# Variants of a minibinder against a peroxidase-related enzyme

The target is a peroxidase-related enzyme.

Target sequence: MARVSLVKLEQVDDVIIKDIFDWVTEMEGAVPNHFFVELNFPEFMKAKLGATKVLWSMGELTMPEIQHIGIIVSKHNGCPYCTGAFCTILNYGLQTDEEYVKAFAEKELEVIENQRLKTILEFAVKANLSPKEITDADVEGLRKLGFTDKGIVQIIHVVSDFAAYNRLNLALNTDYDYRDTWREMSFKWSNKSGEPEGDNTRGVLPN

Starting binder sequence: DREAWRRLPRRVRFRIFMLRNRRTILNADDDSVARVMADFKDLLMRYAKEAGLDDLTPIQQVARIRELAREA

Folding the sequences together gives this model.
């Protein structure tokens, strides 16, 4: 159970929030529980999702590249809700083959043939787990792919944006409401819900 | 009416978007067109793949959408 109330959909009377819901519905097929958690602080939700929209629609990354970052960051941070969300967006929203999305979520870089995407993901994983260990050589690797300072800054903000959603859903124990397919993979990487029988499935956080 | 709009086929919504924004798409700077495209992607994400827009950077998308606008 979420640790805060879910704001009811019929209480939404804000045009900007309704536009956000349309955007989410195109990407995910419905408005999931995450957004009803966010609606407890609607002023920040509007600002935060507005920033996410810029990160996903401008700059130097493609949408598939962004969603790959979202999956791998969320997996490494142990957020099954967010892993399921971004698998849903890559599969449903971007019409990417379900078996490929499953393989990427499980095997990560092993299934990536595109060298640009592989380099982006290596950088993103390092930036998420060990940002103080990023080197000039790491950044130069991105420049050799054609990234400018704008794109390098964008990658860092994309990683950070996903990590912020990971923290929200982990800390507030948002109830998982994506397909079971993505949920099963996501639980593999949780410290607490990797063993489903007899576990507390209201989140991936330690009991 | 949001409900009526959403019931339209994505290709029809894309065509309406193109017609309403044709002047901007053809004549404005790259950043202005990219911002107009961002609003389209937010509403019609799934059709972006059919239009060949989904695996492009925003600047590449601007070039592609101008190409499509000239053909229409």

All structures and binding effects described here are computed predictions, not laboratory measurements.

## Met45 to Asp

The first variant changes binder Met45, in helix 3, to Asp. The starting design cannot be placed reliably on the target, so the methionine has no assignable partners.

The replacement is predicted to be damaging. It trades a flexible, hydrophobic side chain for a short, charged one, but the variant also lacks a dependable pose, so no contacts explain the result. The starting sequence remains the working design.

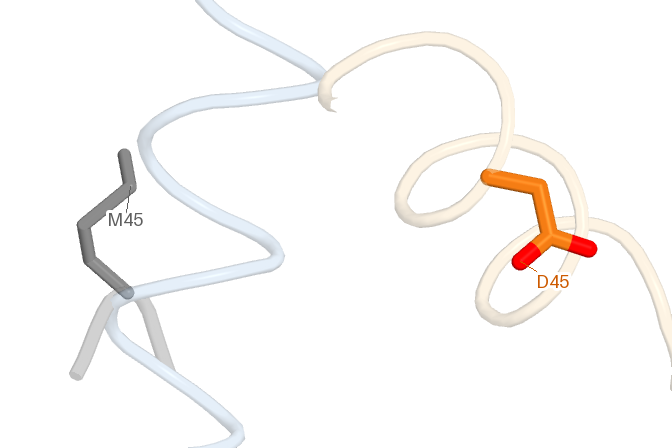
Binder Met45 to Asp, with the old binder overlaid on the new pose, the old side chain gray and the new one orange; target residues, blue in close-ups, are too distant to appear here. Throughout, dashed lines are the polar contacts of just the one model drawn; the text counts only contacts that most of the models share.

## Arg6 to Gly, Asp39 to Glu, Asp55 to Val and Pro58 to Asn

These replacements are spread across the binder: Arg6 in helix 1, Asp39 in helix 3, Asp55 in the following loop and Pro58 in helix 4. None has a defined contact.

Together they are predicted to be damaging, and the placement stays uncertain. Glycine can loosen a helix, but the cost cannot be traced to any one change.

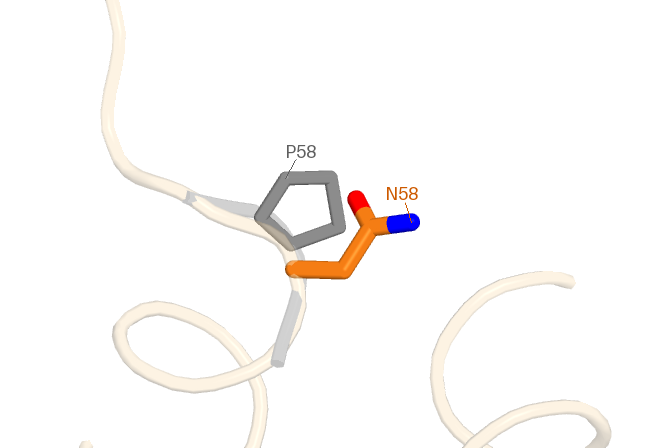
Binder Pro58 to Asn, with the old binder overlaid on the new pose and no target residue near enough to draw.

## Arg2 to Ala, Arg6 to Ala, Asp39 to Glu and Asp42 to Glu

Two arginines in binder helix 1 become alanines, and two aspartates in helix 3 lengthen to glutamates. Their original partners are again unknown.

This variant is also predicted to be damaging and is set aside. It carries less positive charge, but without a reliable complex there is no telling whether that matters.

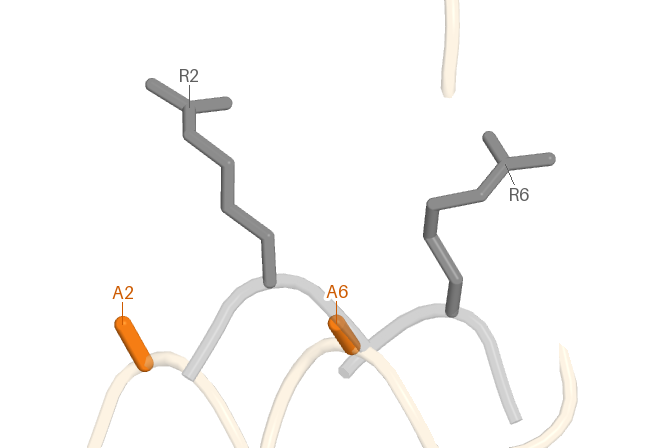
Binder Arg2 to Ala and Arg6 to Ala, with the old binder overlaid on the new pose and no target residue within drawing range.

## Lys41 to Gln

Binder Lys41, in helix 3 and without assignable contacts, becomes a neutral glutamine.

The change is predicted to be advantageous, and the variant becomes the working design. The binder now takes a definite position, with Gln41 hydrogen bonding to the backbone of target Trp56 and resting against target Trp56 and Met63. An amide probably suits this partly hydrophobic site because it can satisfy a backbone group without burying a charge.

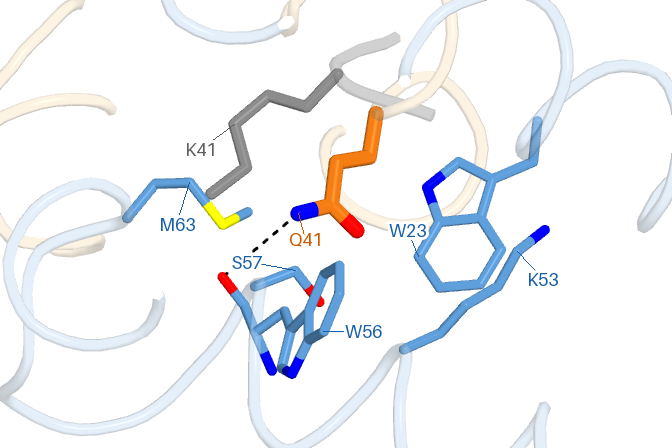
Binder Lys41 to Gln, with target Trp23, Lys53, Trp56, Ser57 and Met63.

## Asp55 to Leu

In the working design, loop residue Asp55 hydrogen bonds to target Thr62 and lies against target Pro64. Here it becomes leucine.

The replacement is predicted to be damaging and is not kept. Leu55 only grazes target Thr62. Its side chain cannot form the hydrogen bond and apparently finds no packing to compensate.

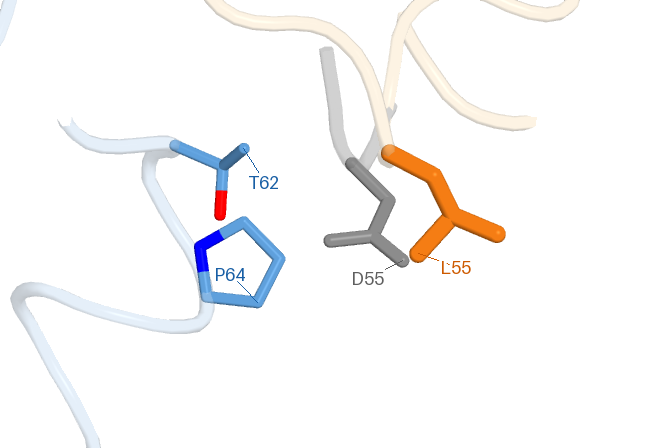
Binder Asp55 to Leu, with target Thr62 and Pro64.

## Arg13 to Tyr

Arg13, in binder helix 2, forms a salt bridge with target Glu26. This variant substitutes tyrosine.

The effect is predicted to be severely damaging, and the binder no longer settles into a reliable pose. Tyrosine can donate a hydrogen bond but has no positive charge, which suggests that the charge pair helps position the binder.

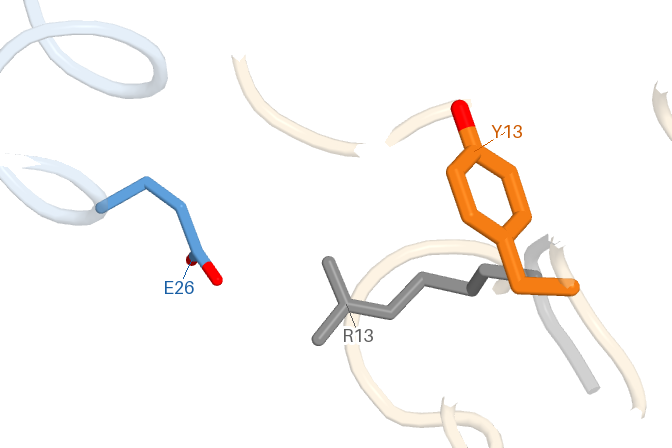
Binder Arg13 to Tyr, with target Glu26.

## Arg2 to Lys, Lys49 to Leu, Asp55 to Glu and Leu56 to Ile

Binder Arg2 lies against target Lys18 and forms salt bridges with target Asp19 and Asp22. Binder Lys49, in helix 3, hydrogen bonds to the backbone of target Gln95. In the binder's loop, Asp55 meets target Thr62 and Pro64, while Leu56 brushes the same threonine.

Replacing all four is predicted to be highly damaging, and the placement becomes uncertain. Leucine removes the side-chain donor at position 49, and even the conservative changes alter reach or shape, so any of them could contribute.

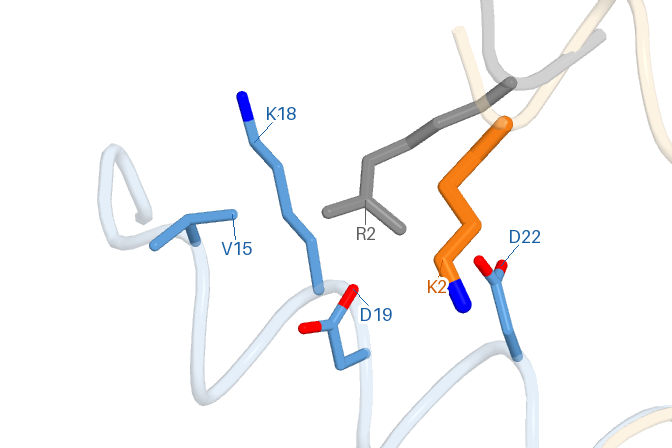
Binder Arg2 to Lys, with the variant overlaid on the earlier design's pose beside target Val15, Lys18, Asp19 and Asp22.

## Arg35 to Lys and Arg46 to Lys

Two arginines in binder helix 3 become lysines. Arg35 rests against target Met58. Arg46 lies across target Glu26, Tyr92 and Gly93 and hydrogen bonds to that tyrosine's backbone.

Although charge is conserved, the pair is predicted to be severely damaging, and no dependable pose remains. Lysine may fail to reproduce the packing or hydrogen bonding of arginine's flat guanidinium group at either site.

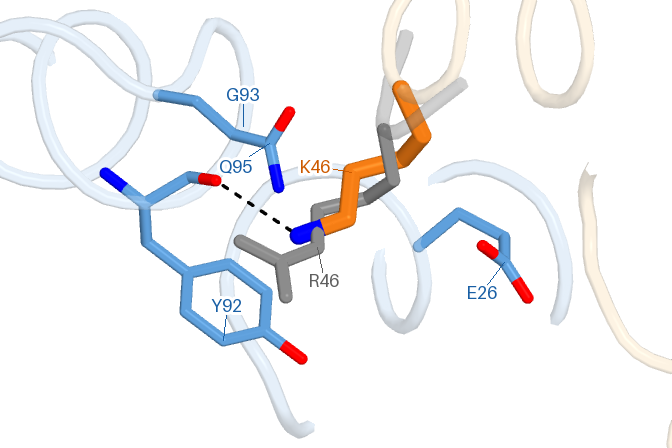
Binder Arg46 to Lys, with target Glu26, Tyr92, Gly93 and Gln95.

## Ala34 to Gln, Asp42 to Gly, Asp54 to Arg and Leu56 to Met

In binder helix 3, Ala34 just reaches target Met58, and Asp42 sits against target Trp23 and Glu26. In the binder's loop, Asp54 has no consistent partner, and Leu56 skims target Thr62.

The combination is predicted to be strongly advantageous, and all four replacements enter the working design. Arg54 packs against target Pro64 and hydrogen bonds to target Thr96 and the backbone of target Leu94. Gln34 makes fuller contact with target Met58, while Gly42 and Met56 touch the target only lightly. Binder Arg35 loses its packing and binder Asp55 its hydrogen bond.

The long arginine plausibly anchors the loop, and removing binder Asp42 may relieve repulsion from target Glu26. This variant alone cannot separate those effects.

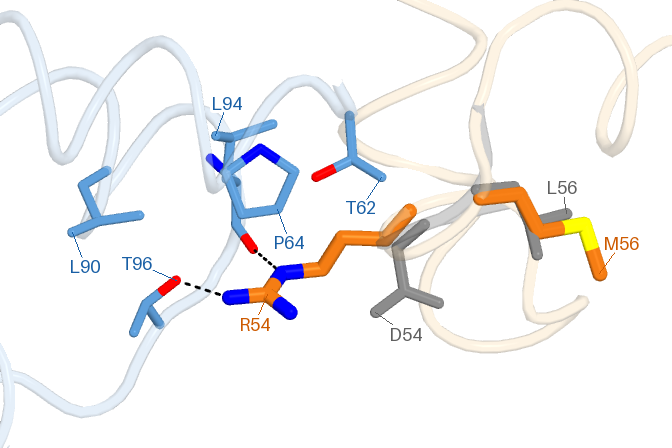
Binder Asp54 to Arg and Leu56 to Met, with target Thr62, Pro64, Leu90, Leu94 and Thr96.

## Met45 to Gly and Gln60 to Glu

Binder Met45 now nestles against target Met63 and Leu94, whereas Gln60, in binder helix 4, makes no lasting contact. They become glycine and glutamate, respectively.

This pair is predicted to be highly damaging, and the binder loses its defined position. Glycine is the likelier cause, since it removes hydrophobic packing and can weaken the helix, though the added charge may contribute.

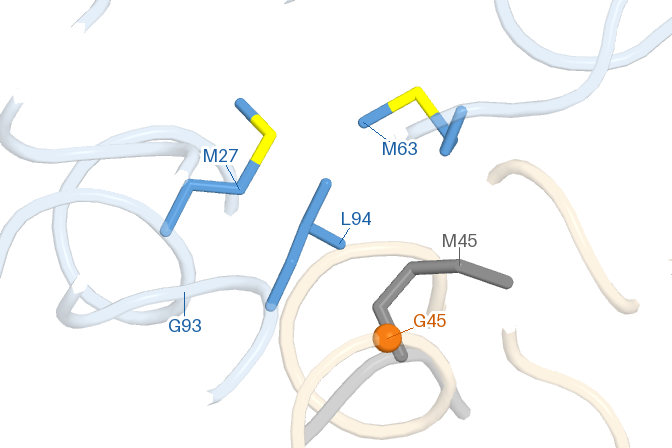
Binder Met45 to Gly, with target Met27, Met63, Gly93 and Leu94.

## Arg46 to Met

Methionine replaces binder Arg46, which still contacts target Glu26, Tyr92 and Gly93.

The change is predicted to be tolerated, with essentially no gain or loss, so the working design keeps arginine. Met46 lies against target Gly93, and its backbone hydrogen bonds to target Gln95, while binder Gln41 loses its packing with target Met63. Positive charge thus seems dispensable at position 46. The earlier double-lysine result may reflect a poor fit of lysine here, or the change at position 35.

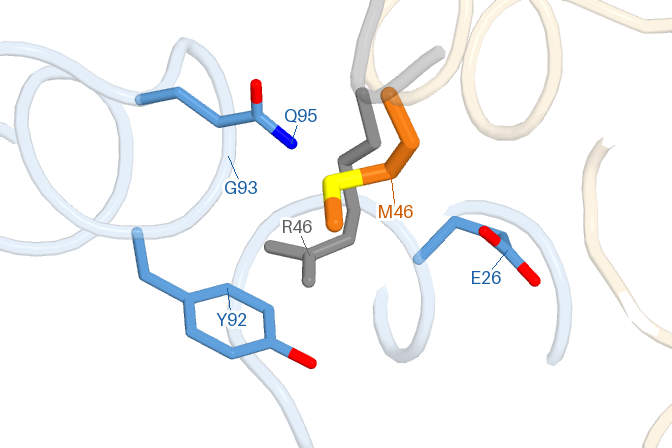
Binder Arg46 to Met, with target Glu26, Tyr92, Gly93 and Gln95.

## Asp31 to Glu and Met45 to Phe

Both replacements fall in binder helix 3, where Asp31 grazes target Met58 and Met45 contacts target Met63 and Leu94.

The variant is predicted to be strongly advantageous and becomes the working design. Phe45 keeps the methionine's partners and adds target Glu26, Met27, Ile89 and Gly93, while its backbone hydrogen bonds to that glutamate. Binder Glu31 remains peripheral. Nearby, binder Arg35 regains target Met58, binder Ala38 meets target Lys53, and binder Gln41 shifts its packing from target Trp56 to Ser57.

The aromatic ring probably fills this largely hydrophobic patch better than methionine does, although the two replacements are not tested separately.

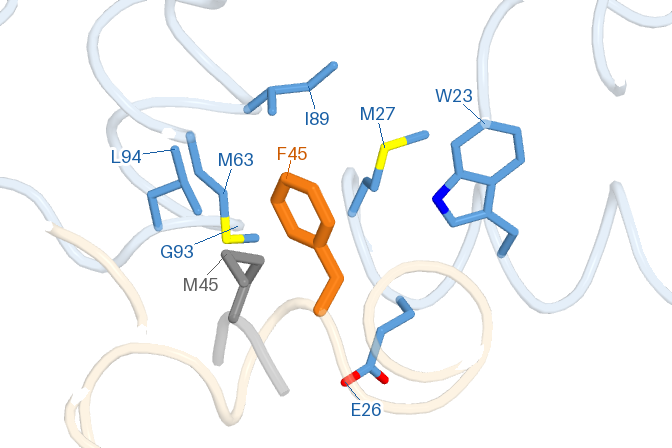
Binder Met45 to Phe, with target Trp23, Glu26, Met27, Met63, Ile89, Gly93 and Leu94.

## Arg2 to Ile, Arg6 to Ala, Arg10 to Met and Arg35 to Glu

Four binder arginines change at once. Arg2 forms salt bridges with target Asp19 and Asp22, Arg6 with target Asp22, and Arg10, in helix 2, with target Glu26. Arg35 leans on target Met58.

Their joint replacement is predicted to be severely damaging. Ala6 has no persistent contact, and the other new side chains make only glancing ones. The likely reason is lost charge pairing along the target's acidic helix, though no single arginine can be held responsible.

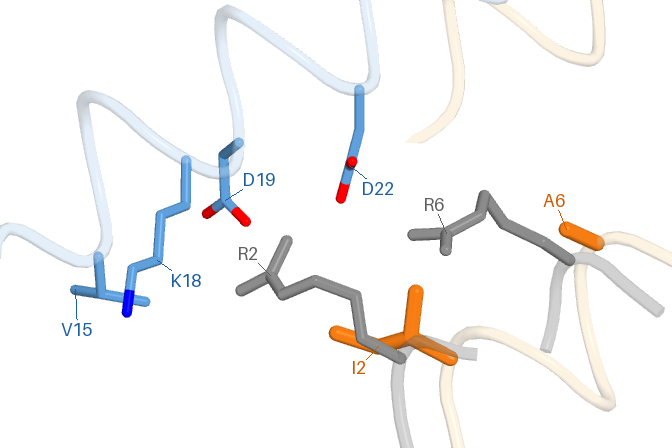
Binder Arg2 to Ile and Arg6 to Ala, with target Val15, Lys18, Asp19 and Asp22.

## Arg6 to His and Gln41 to Asn

Binder Arg6 pairs with target Asp22. Binder Gln41 hydrogen bonds to the backbone of target Trp56, bonds through its own backbone to target Trp23, and touches target Ser57 and Met63.

The two replacements are predicted to be damaging and are dropped. His6 still meets target Asp22, but with a hydrogen bond in place of the salt bridge, and Asn41 retains only target Met63. Both histidine's weaker charge and asparagine's shorter reach could matter.

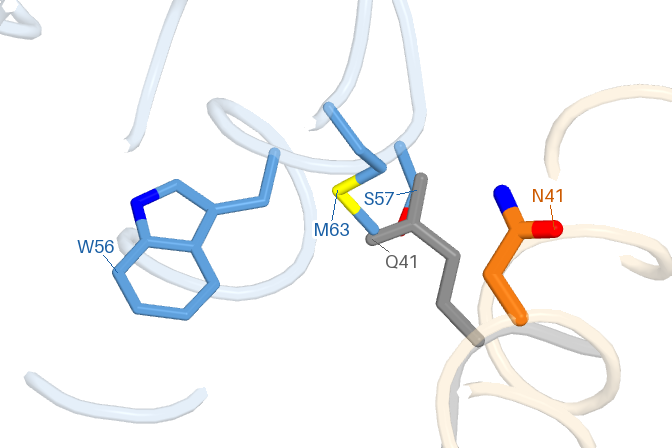
Binder Gln41 to Asn, with target Trp56, Ser57 and Met63.

## Arg54 to Val

Valine replaces binder Arg54, which links the loop to target Pro64, Leu94 and Thr96.

This single change is predicted to be highly damaging. Val54 touches target Leu94 but forms none of arginine's hydrogen bonds, and binder Phe45 loses contact with target Glu26. The result supports the inference that Arg54 contributes to the earlier four-residue gain through its length and donor groups.

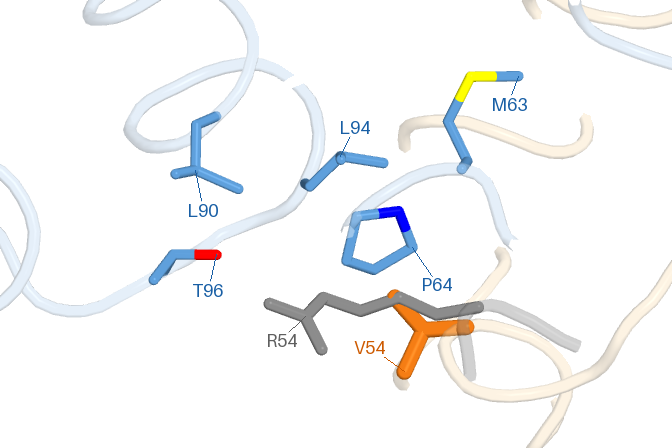
Binder Arg54 to Val, with target Met63, Pro64, Leu90, Leu94 and Thr96.

## Ala38 to Ser and Asp55 to Tyr

Ala38, in binder helix 3, sits against target Lys53, while binder Asp55 now only brushes target Thr62 and Pro64.

Changing both is predicted to be severely damaging. Ser38 loses the lysine contact and bonds through its backbone to target Trp23, and Tyr55 stays marginal. Binder Gln41 and Phe45 also lose contacts, hinting at a shift of helix 3, but these changes do not clearly explain so large a cost.

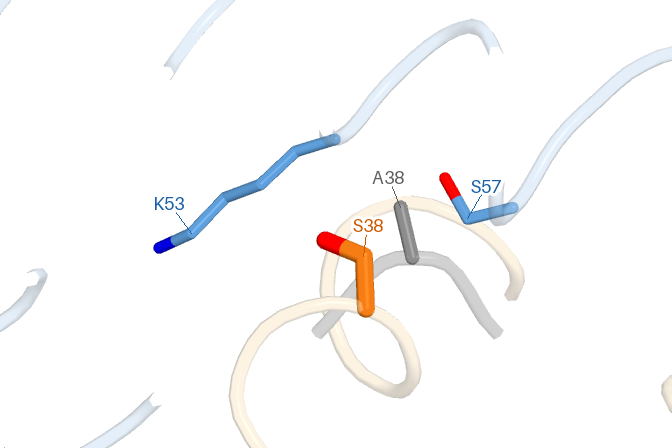
Binder Ala38 to Ser, with target Lys53 and Ser57.

## Leu44 to His

Leu44, in binder helix 3, has only a faint contact with target Glu26. It becomes histidine.

The variant is predicted to be damaging and is not carried forward. His44 finds no steady partner, and binder Gln41 and Phe45 lose their hydrogen bonds to target Trp56 and Glu26, respectively. Leucine may act indirectly, supporting the fold that presents these neighbours.

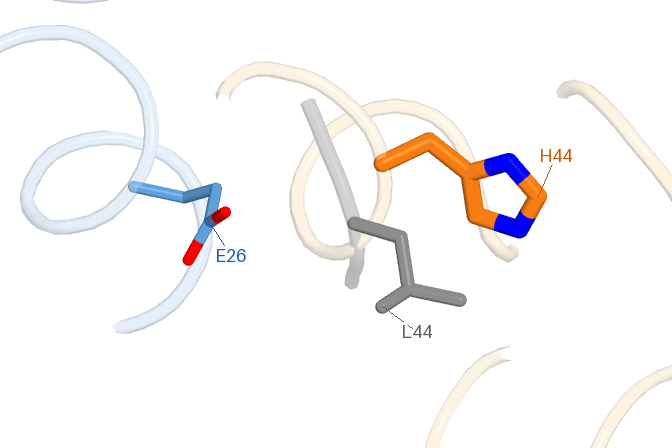
Binder Leu44 to His, with target Glu26.

## The highest-ranked design and what the target favors

The best design combines Asp31 to Glu, Ala34 to Gln, Lys41 to Gln, Asp42 to Gly, Met45 to Phe, Asp54 to Arg and Leu56 to Met. It ranks far above the start and has a confidently predicted interface.

Final binder sequence: DREAWRRLPRRVRFRIFMLRNRRTILNADDESVQRVMADFQGLLFRYAKEAGLRDMTPIQQVARIRELAREA

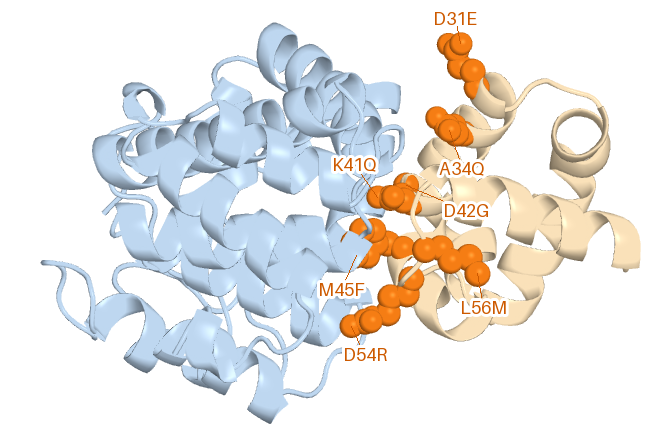
The whole final complex, with the target pale blue, the binder pale orange and side chains that differ from the start shown as orange spheres.

The predictions favor an interface centred on binder helix 3. Position 41 suits glutamine, a neutral side chain long enough to reach the backbone of target Trp56. Position 45 appears to suit a large hydrophobic group such as phenylalanine, facing target Met27, Met63, Ile89 and Leu94. Position 46 accepts either arginine or methionine.

Around this centre, the predictions favor binder arginines at positions 2, 6, 10 and 13, opposite target Asp19, Asp22 and Glu26, and at position 54, reaching target Leu94 and Thr96. Single replacements support Arg13 and Arg54 most directly.

The modelled results argue against removing these charges, placing aspartate or glycine at binder position 45, or assuming that lysine can stand in for arginine. They also favor keeping binder Ala38, Leu44 and Asp55, since every variant that alters one ranks lower despite their modest contacts with the target.